A protein surface that mixes exposed nonpolar side chains with charged and polar groups poses a double problem: a binder must shield the former from water while leaving the latter solvated or suitably paired. The target here, an antitoxin Xre/MbcA/ParS-like toxin-binding domain-containing protein from Pseudomonadota, presented such a surface to a 91-residue minibinder.

Target sequence: MSAAIAFASESLAEFFREPDQTYLSPHRIGEALGLQIQGVAERAHVSRNTPAARPQNDGLQNYLREVVRVLAAAADLAGGDRGRAFFWFMNEPLAEFDYQTPDALVRAGKARVVIDYIESIAGGATG

Starting binder sequence: MSESRRVQKIKVEEPVTLYFWPVGDIVVIAFMSPRHPLFGMLRSYDASEEHLEALRRAKTEEERREVARAVYEAFERENPEVVRELRRRAR

All structures, and the effect of every mutation, were computed rather than measured. Each mutant was built from and compared with the parent, meaning the best design up to that point, and all mutations were in the binder. The starting design could not be placed reliably on the target.

Leu38Asn/Leu42Val/Arg89Leu appeared to compromise predicted binding. It made a loop position polar, shortened a side chain in the fourth strand and removed a charge from the third helix. Neither design had a dependable binding mode, so no contact explained the loss.

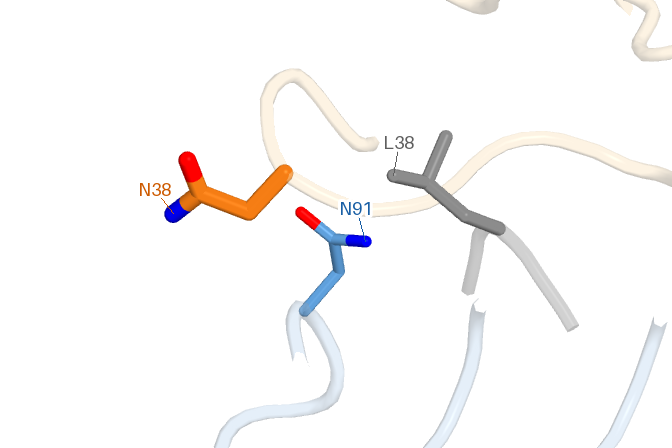
Leu38Asn is shown near target Asn91, with the parent overlaid on the mutant's pose, the old side chain gray, the new one orange and target residues blue. These views use one predicted model apiece and draw its polar contacts as dashes; the text follows the consensus of the predictions, so the two can differ.

Tyr19Phe was predicted to make a poorer binder than the parent. The mutation removed only a hydroxyl from an aromatic ring in the second strand, but the complex was too uncertain to assign that group a partner.

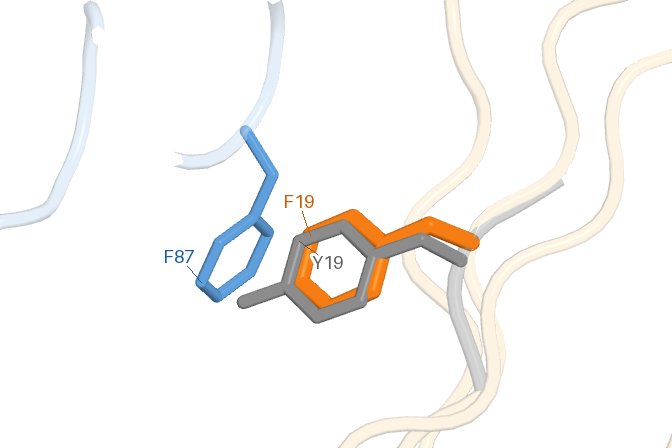
Tyr19Phe is shown with target Phe87.

Met1Arg left the modelled hold on the target looser. A positive charge replaced the nonpolar side chain at the binder's N terminus, and the docking remained ambiguous.

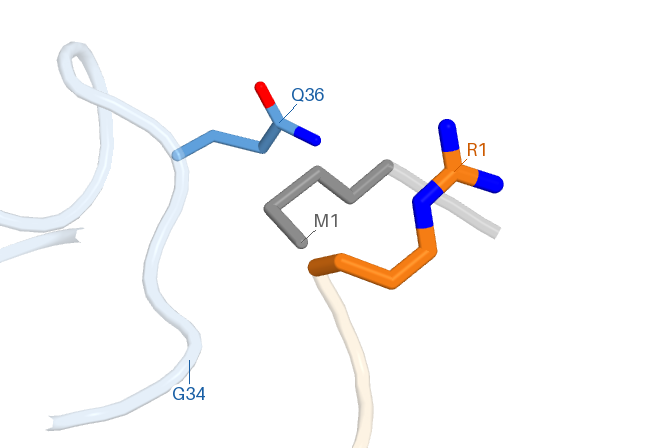
Met1Arg is shown near target Gly34 and Gln36, with the parent overlaid on the mutant's pose.

With Ala30Gln, the binder likely ranked below the parent in predicted binding. A methyl group in the third strand became a longer, polar amide. The position may prefer a small residue, although no reliable contacts were available to support that inference.

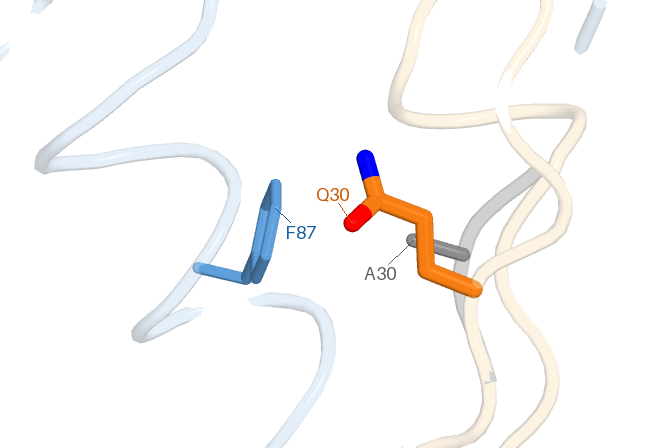
Ala30Gln is shown with target Phe87.

Computed binding under Phe39Leu was impaired. This loop residue stayed hydrophobic but lost its ring, suggesting that size or aromatic shape mattered, though the interface was still undefined.

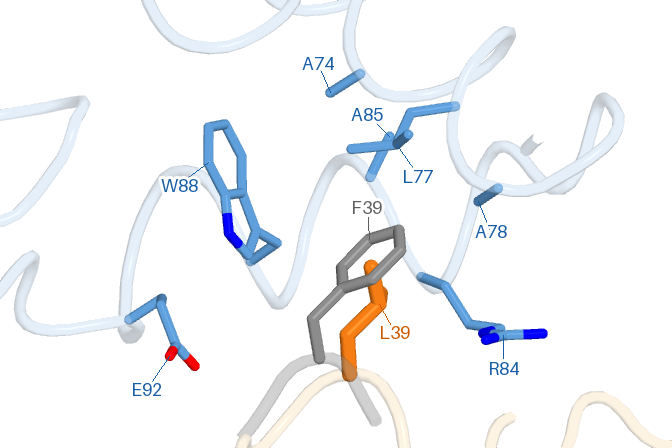
Phe39Leu is shown among target residues including Leu77, Ala78, Arg84 and Trp88.

Pro37Ala probably lowered affinity for the target, according to the prediction. Proline restricts backbone rotation, so its removal may have loosened the loop, but neither design docked clearly enough to tell.

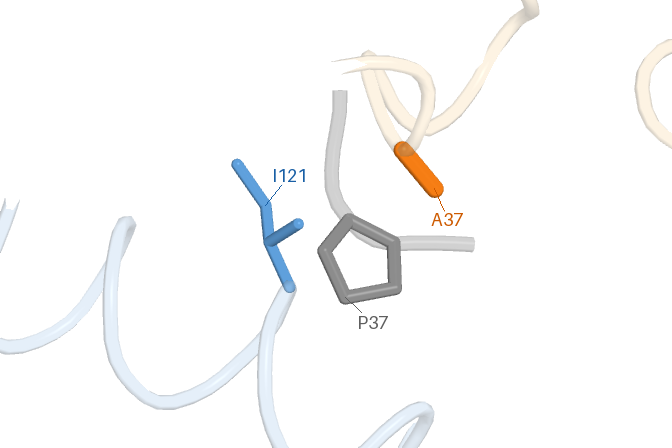
Pro37Ala is shown near target Ile121, with the parent overlaid on the mutant's pose.

Met1Leu appeared to weaken modelled binding. Unlike arginine, leucine kept the terminal side chain nonpolar, so added charge could not account for both losses at this position. The structures offered no explanation.

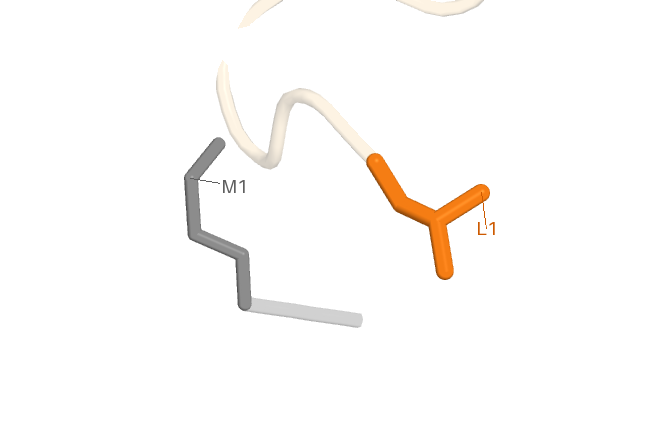
Met1Leu is shown with the parent overlaid on the mutant's pose and no target residue near enough to draw.

Ser44Gly was predicted to yield a poorer binder. It removed a hydroxyl from the fourth strand and introduced a residue that generally destabilizes sheets. Either could have mattered, but the binding mode remained unresolved, and the starting design was still the parent.

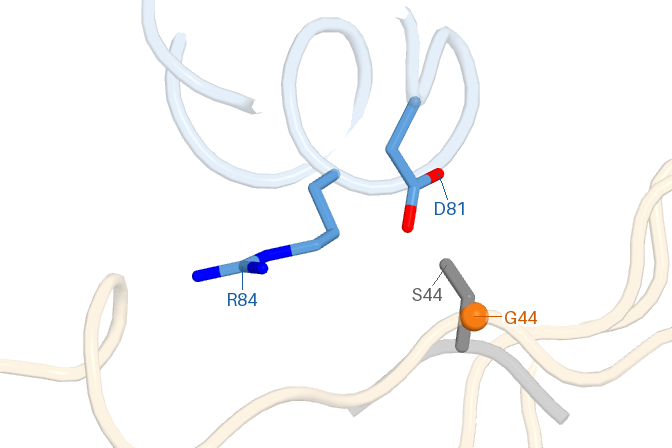
Ser44Gly is shown with target Asp81 and Arg84.

Tyr19Trp/Trp21Tyr/Arg35Tyr left the computed hold on the target tighter, and the binder now adopted a well-defined position. In the second strand, the enlarged ring of Trp19 lay against target Phe87 and Asn91, while the smaller Tyr21 met target Phe86. Tyr35, in a loop, made no consistent contact. The redistributed aromatic bulk plausibly fitted the target's adjacent phenylalanines better, but no single mutation could be credited. All three were carried forward.

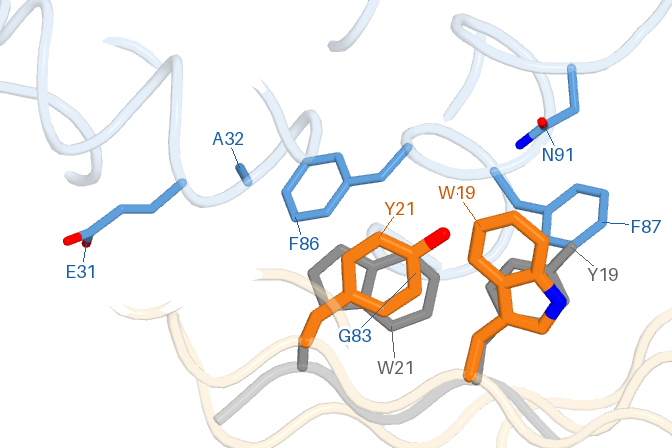
Tyr19Trp and Trp21Tyr are shown with target residues including Glu31, Phe86, Phe87 and Asn91.

With Val23Gly/Phe39Ala/Leu42Met, the binder was expected to rank far below the new parent. In the parent, loop residue Val23 touched target Phe15 and Glu31, and Leu42 rested on target Arg84 and Phe87. Binder Phe39 nestled among target Ala78, Arg84 and Trp88, with backbone hydrogen bonds to Arg84 and Glu92. The mutant no longer docked reliably, perhaps because two truncations removed much of its nonpolar surface, although the methionine could also have contributed.

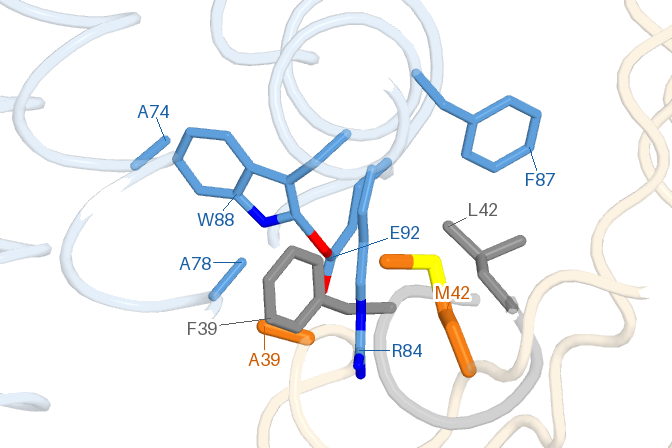
Phe39Ala and Leu42Met are shown with target residues including Ala78, Arg84, Phe87 and Trp88.

Predicted binding under Val23Tyr/Phe39Ile/Ser44Lys was severely impaired. The defined binding mode disappeared, including a hydrogen bond from binder Ser44 to target Asp81. Lysine complements aspartate in charge but may have been too long to replace that hydroxyl. Extra bulk at position 23 and loss of the Phe39 ring beside target Trp88 were equally possible causes.

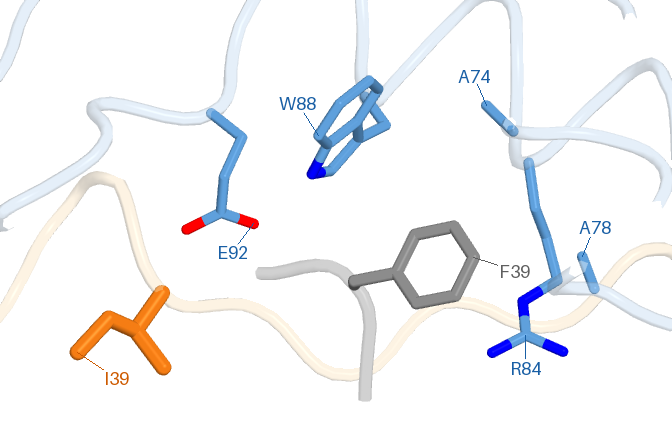
Phe39Ile is shown near target Ala74, Ala78, Arg84, Trp88 and Glu92, with the mutant overlaid on the parent's pose.

Ile26Gly/Ala30Ile/Leu38His probably lowered modelled affinity by a wide margin. In the parent's third strand, Ile26 had covered target Gly83 and Phe86, and Ala30 had sat against target Phe87. Binder Leu38 had contacted target Phe87, Asn91 and Glu92. The mutant had no dependable placement. A cavity at 26, crowding at 30 and a more polar ring at 38 were all plausible, but could not be separated.

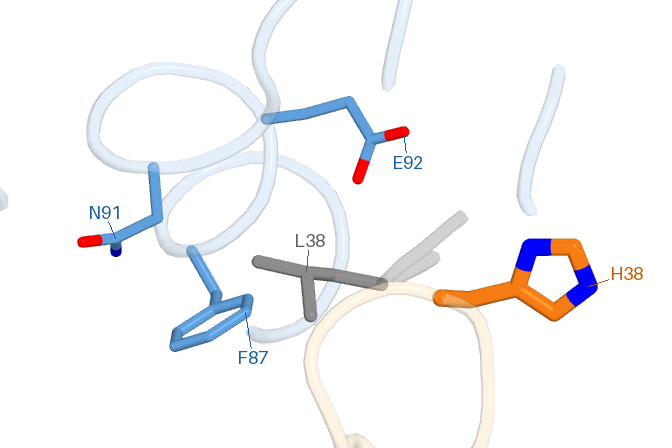
Leu38His is shown with target Phe87, Asn91 and Glu92.

Thr17Ile appeared to boost predicted binding greatly. Thr17, in the second strand, had made no persistent target contact, and Ile17 only grazed target Phe87, so direct packing hardly explained the size of the gain. Contacts changed elsewhere, however. Binder Arg6 came to rest on target Glu31 and Gly34, and binder Val7 formed a hydrogen bond with Glu31, backbone to backbone. Meanwhile, binder Val23, Ile26 and Leu38 lost contact with target Glu31, Phe86 and Phe87, respectively. Isoleucine keeps the strand-favoring branch of threonine while dropping its hydroxyl, and it may have encouraged a shifted seating that engaged the N-terminal loop. This mutant became the parent.

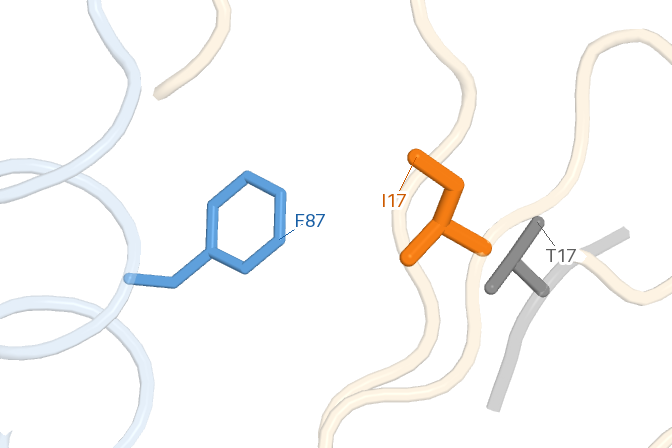
Thr17Ile is shown with target Phe87.

Leu38Ile was predicted to make a better binder than that parent. Leu38 had touched target Asn91 and Glu92, with a backbone hydrogen bond to Glu92. Ile38 kept these interactions and also reached target Phe87 and Pro93. Because the two residues are isomers, the gain probably reflected shape, with branching nearer the backbone suiting the junction of the target's helix and loop. The mutation was retained.

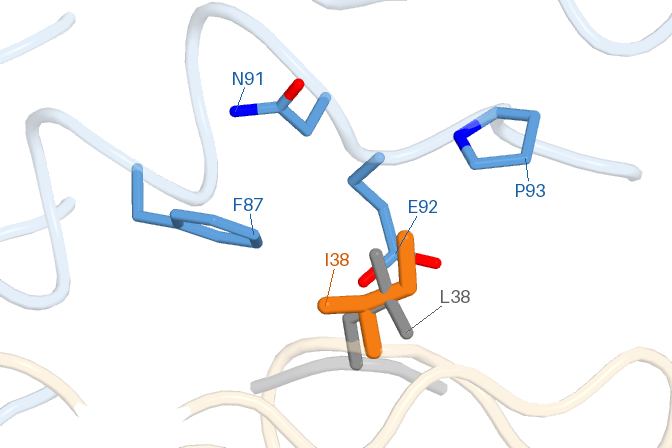
Leu38Ile is shown with target Phe87, Asn91, Glu92 and Pro93.

Gly40Lys/Leu42Val/His51Phe left the predicted hold much looser. Neither Gly40, in the loop, nor His51, in the first helix, had steadily touched the target, whereas Leu42 had lain against target Arg84 and Phe87. The mutant could not be positioned with confidence. Valine may have been too short, consistent with the earlier loss involving Leu42Val, but that mutation was never tested alone. Replacing glycine could also have strained the loop carrying Ile38 and Phe39.

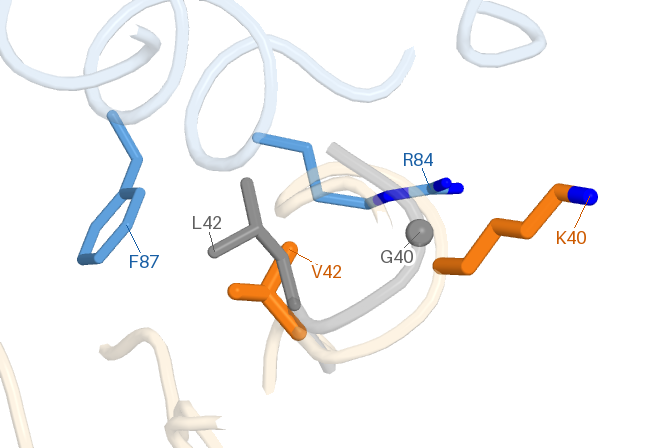
Gly40Lys and Leu42Val are shown with target Arg84 and Phe87.

With Ile38Asn, the binder likely ranked below the parent in computed binding. Asn38 kept the packing and backbone hydrogen bond with target Glu92 but lost target Phe87, Asn91 and Pro93. Its neighbor Phe39 also lost its own backbone hydrogen bond to Glu92. A polar amide was probably a poor match for the phenylalanine and proline rings, and weaker packing may have unsettled the loop. The mutation was not kept.

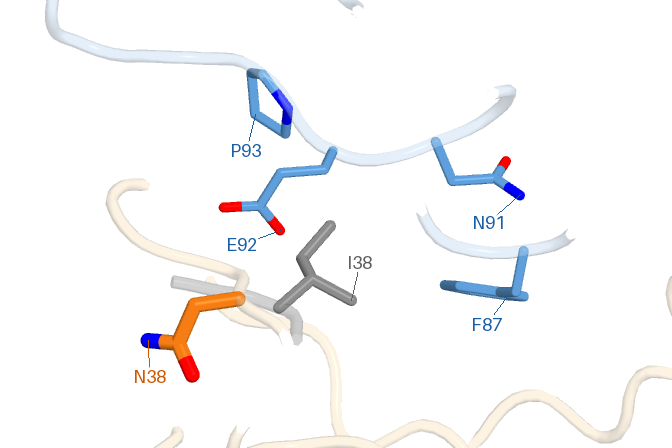
Ile38Asn is shown with target Phe87, Asn91, Glu92 and Pro93.

The best design overall carried Thr17Ile/Tyr19Trp/Trp21Tyr/Arg35Tyr/Leu38Ile. It had a confidently modelled interface and was predicted to bind far better than the starting design.

Final binder sequence: MSESRRVQKIKVEEPVILWFYPVGDIVVIAFMSPYHPIFGMLRSYDASEEHLEALRRAKTEEERREVARAVYEAFERENPEVVRELRRRAR

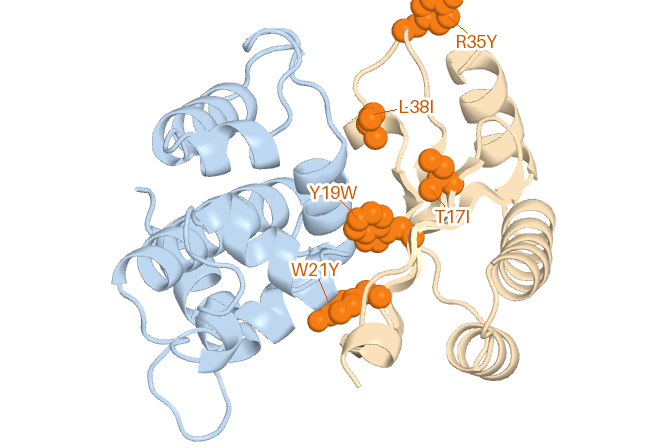
The whole final complex is shown with the target pale blue, the binder pale orange and side chains that differ from the start as orange spheres.

Taken together, the predictions favored a closely fitted nonpolar face centered on target Phe87, which binder Trp19, Ala30, Met32, Ile38 and Leu42 all contacted in the final model. On one side were two binder aromatics: Trp19 also met target Leu33, Phe86 and Met90, and Tyr21 met target Phe15, Glu31, Ala32 and Phe86. On the other, binder Phe39 lay against target Leu77, Ala78, Arg84 and Trp88. Single mutations supported isoleucine at 17 and 38, an aromatic ring at 39, a small residue at 30 and serine at 44.

Polar contacts bordered this face. Binder Arg5 formed a salt bridge with target Glu31, despite lying near the like charge of target Arg28, and binder Arg6, Lys9 and Ser44 hydrogen-bonded to the target's Leu35 backbone, Asn91 and Asp81, respectively. Backbone hydrogen bonds tied binder Val7 to target Glu31, and binder residues 38 and 39 to target Glu92. The predictions disfavored a polar side chain at 38, a smaller one at 39, a larger one at 30, and loss of Pro37 or the Ser44 hydroxyl. Substitutions at 23, 26, 40 and 42 also warranted caution, although that evidence came only from combined mutations.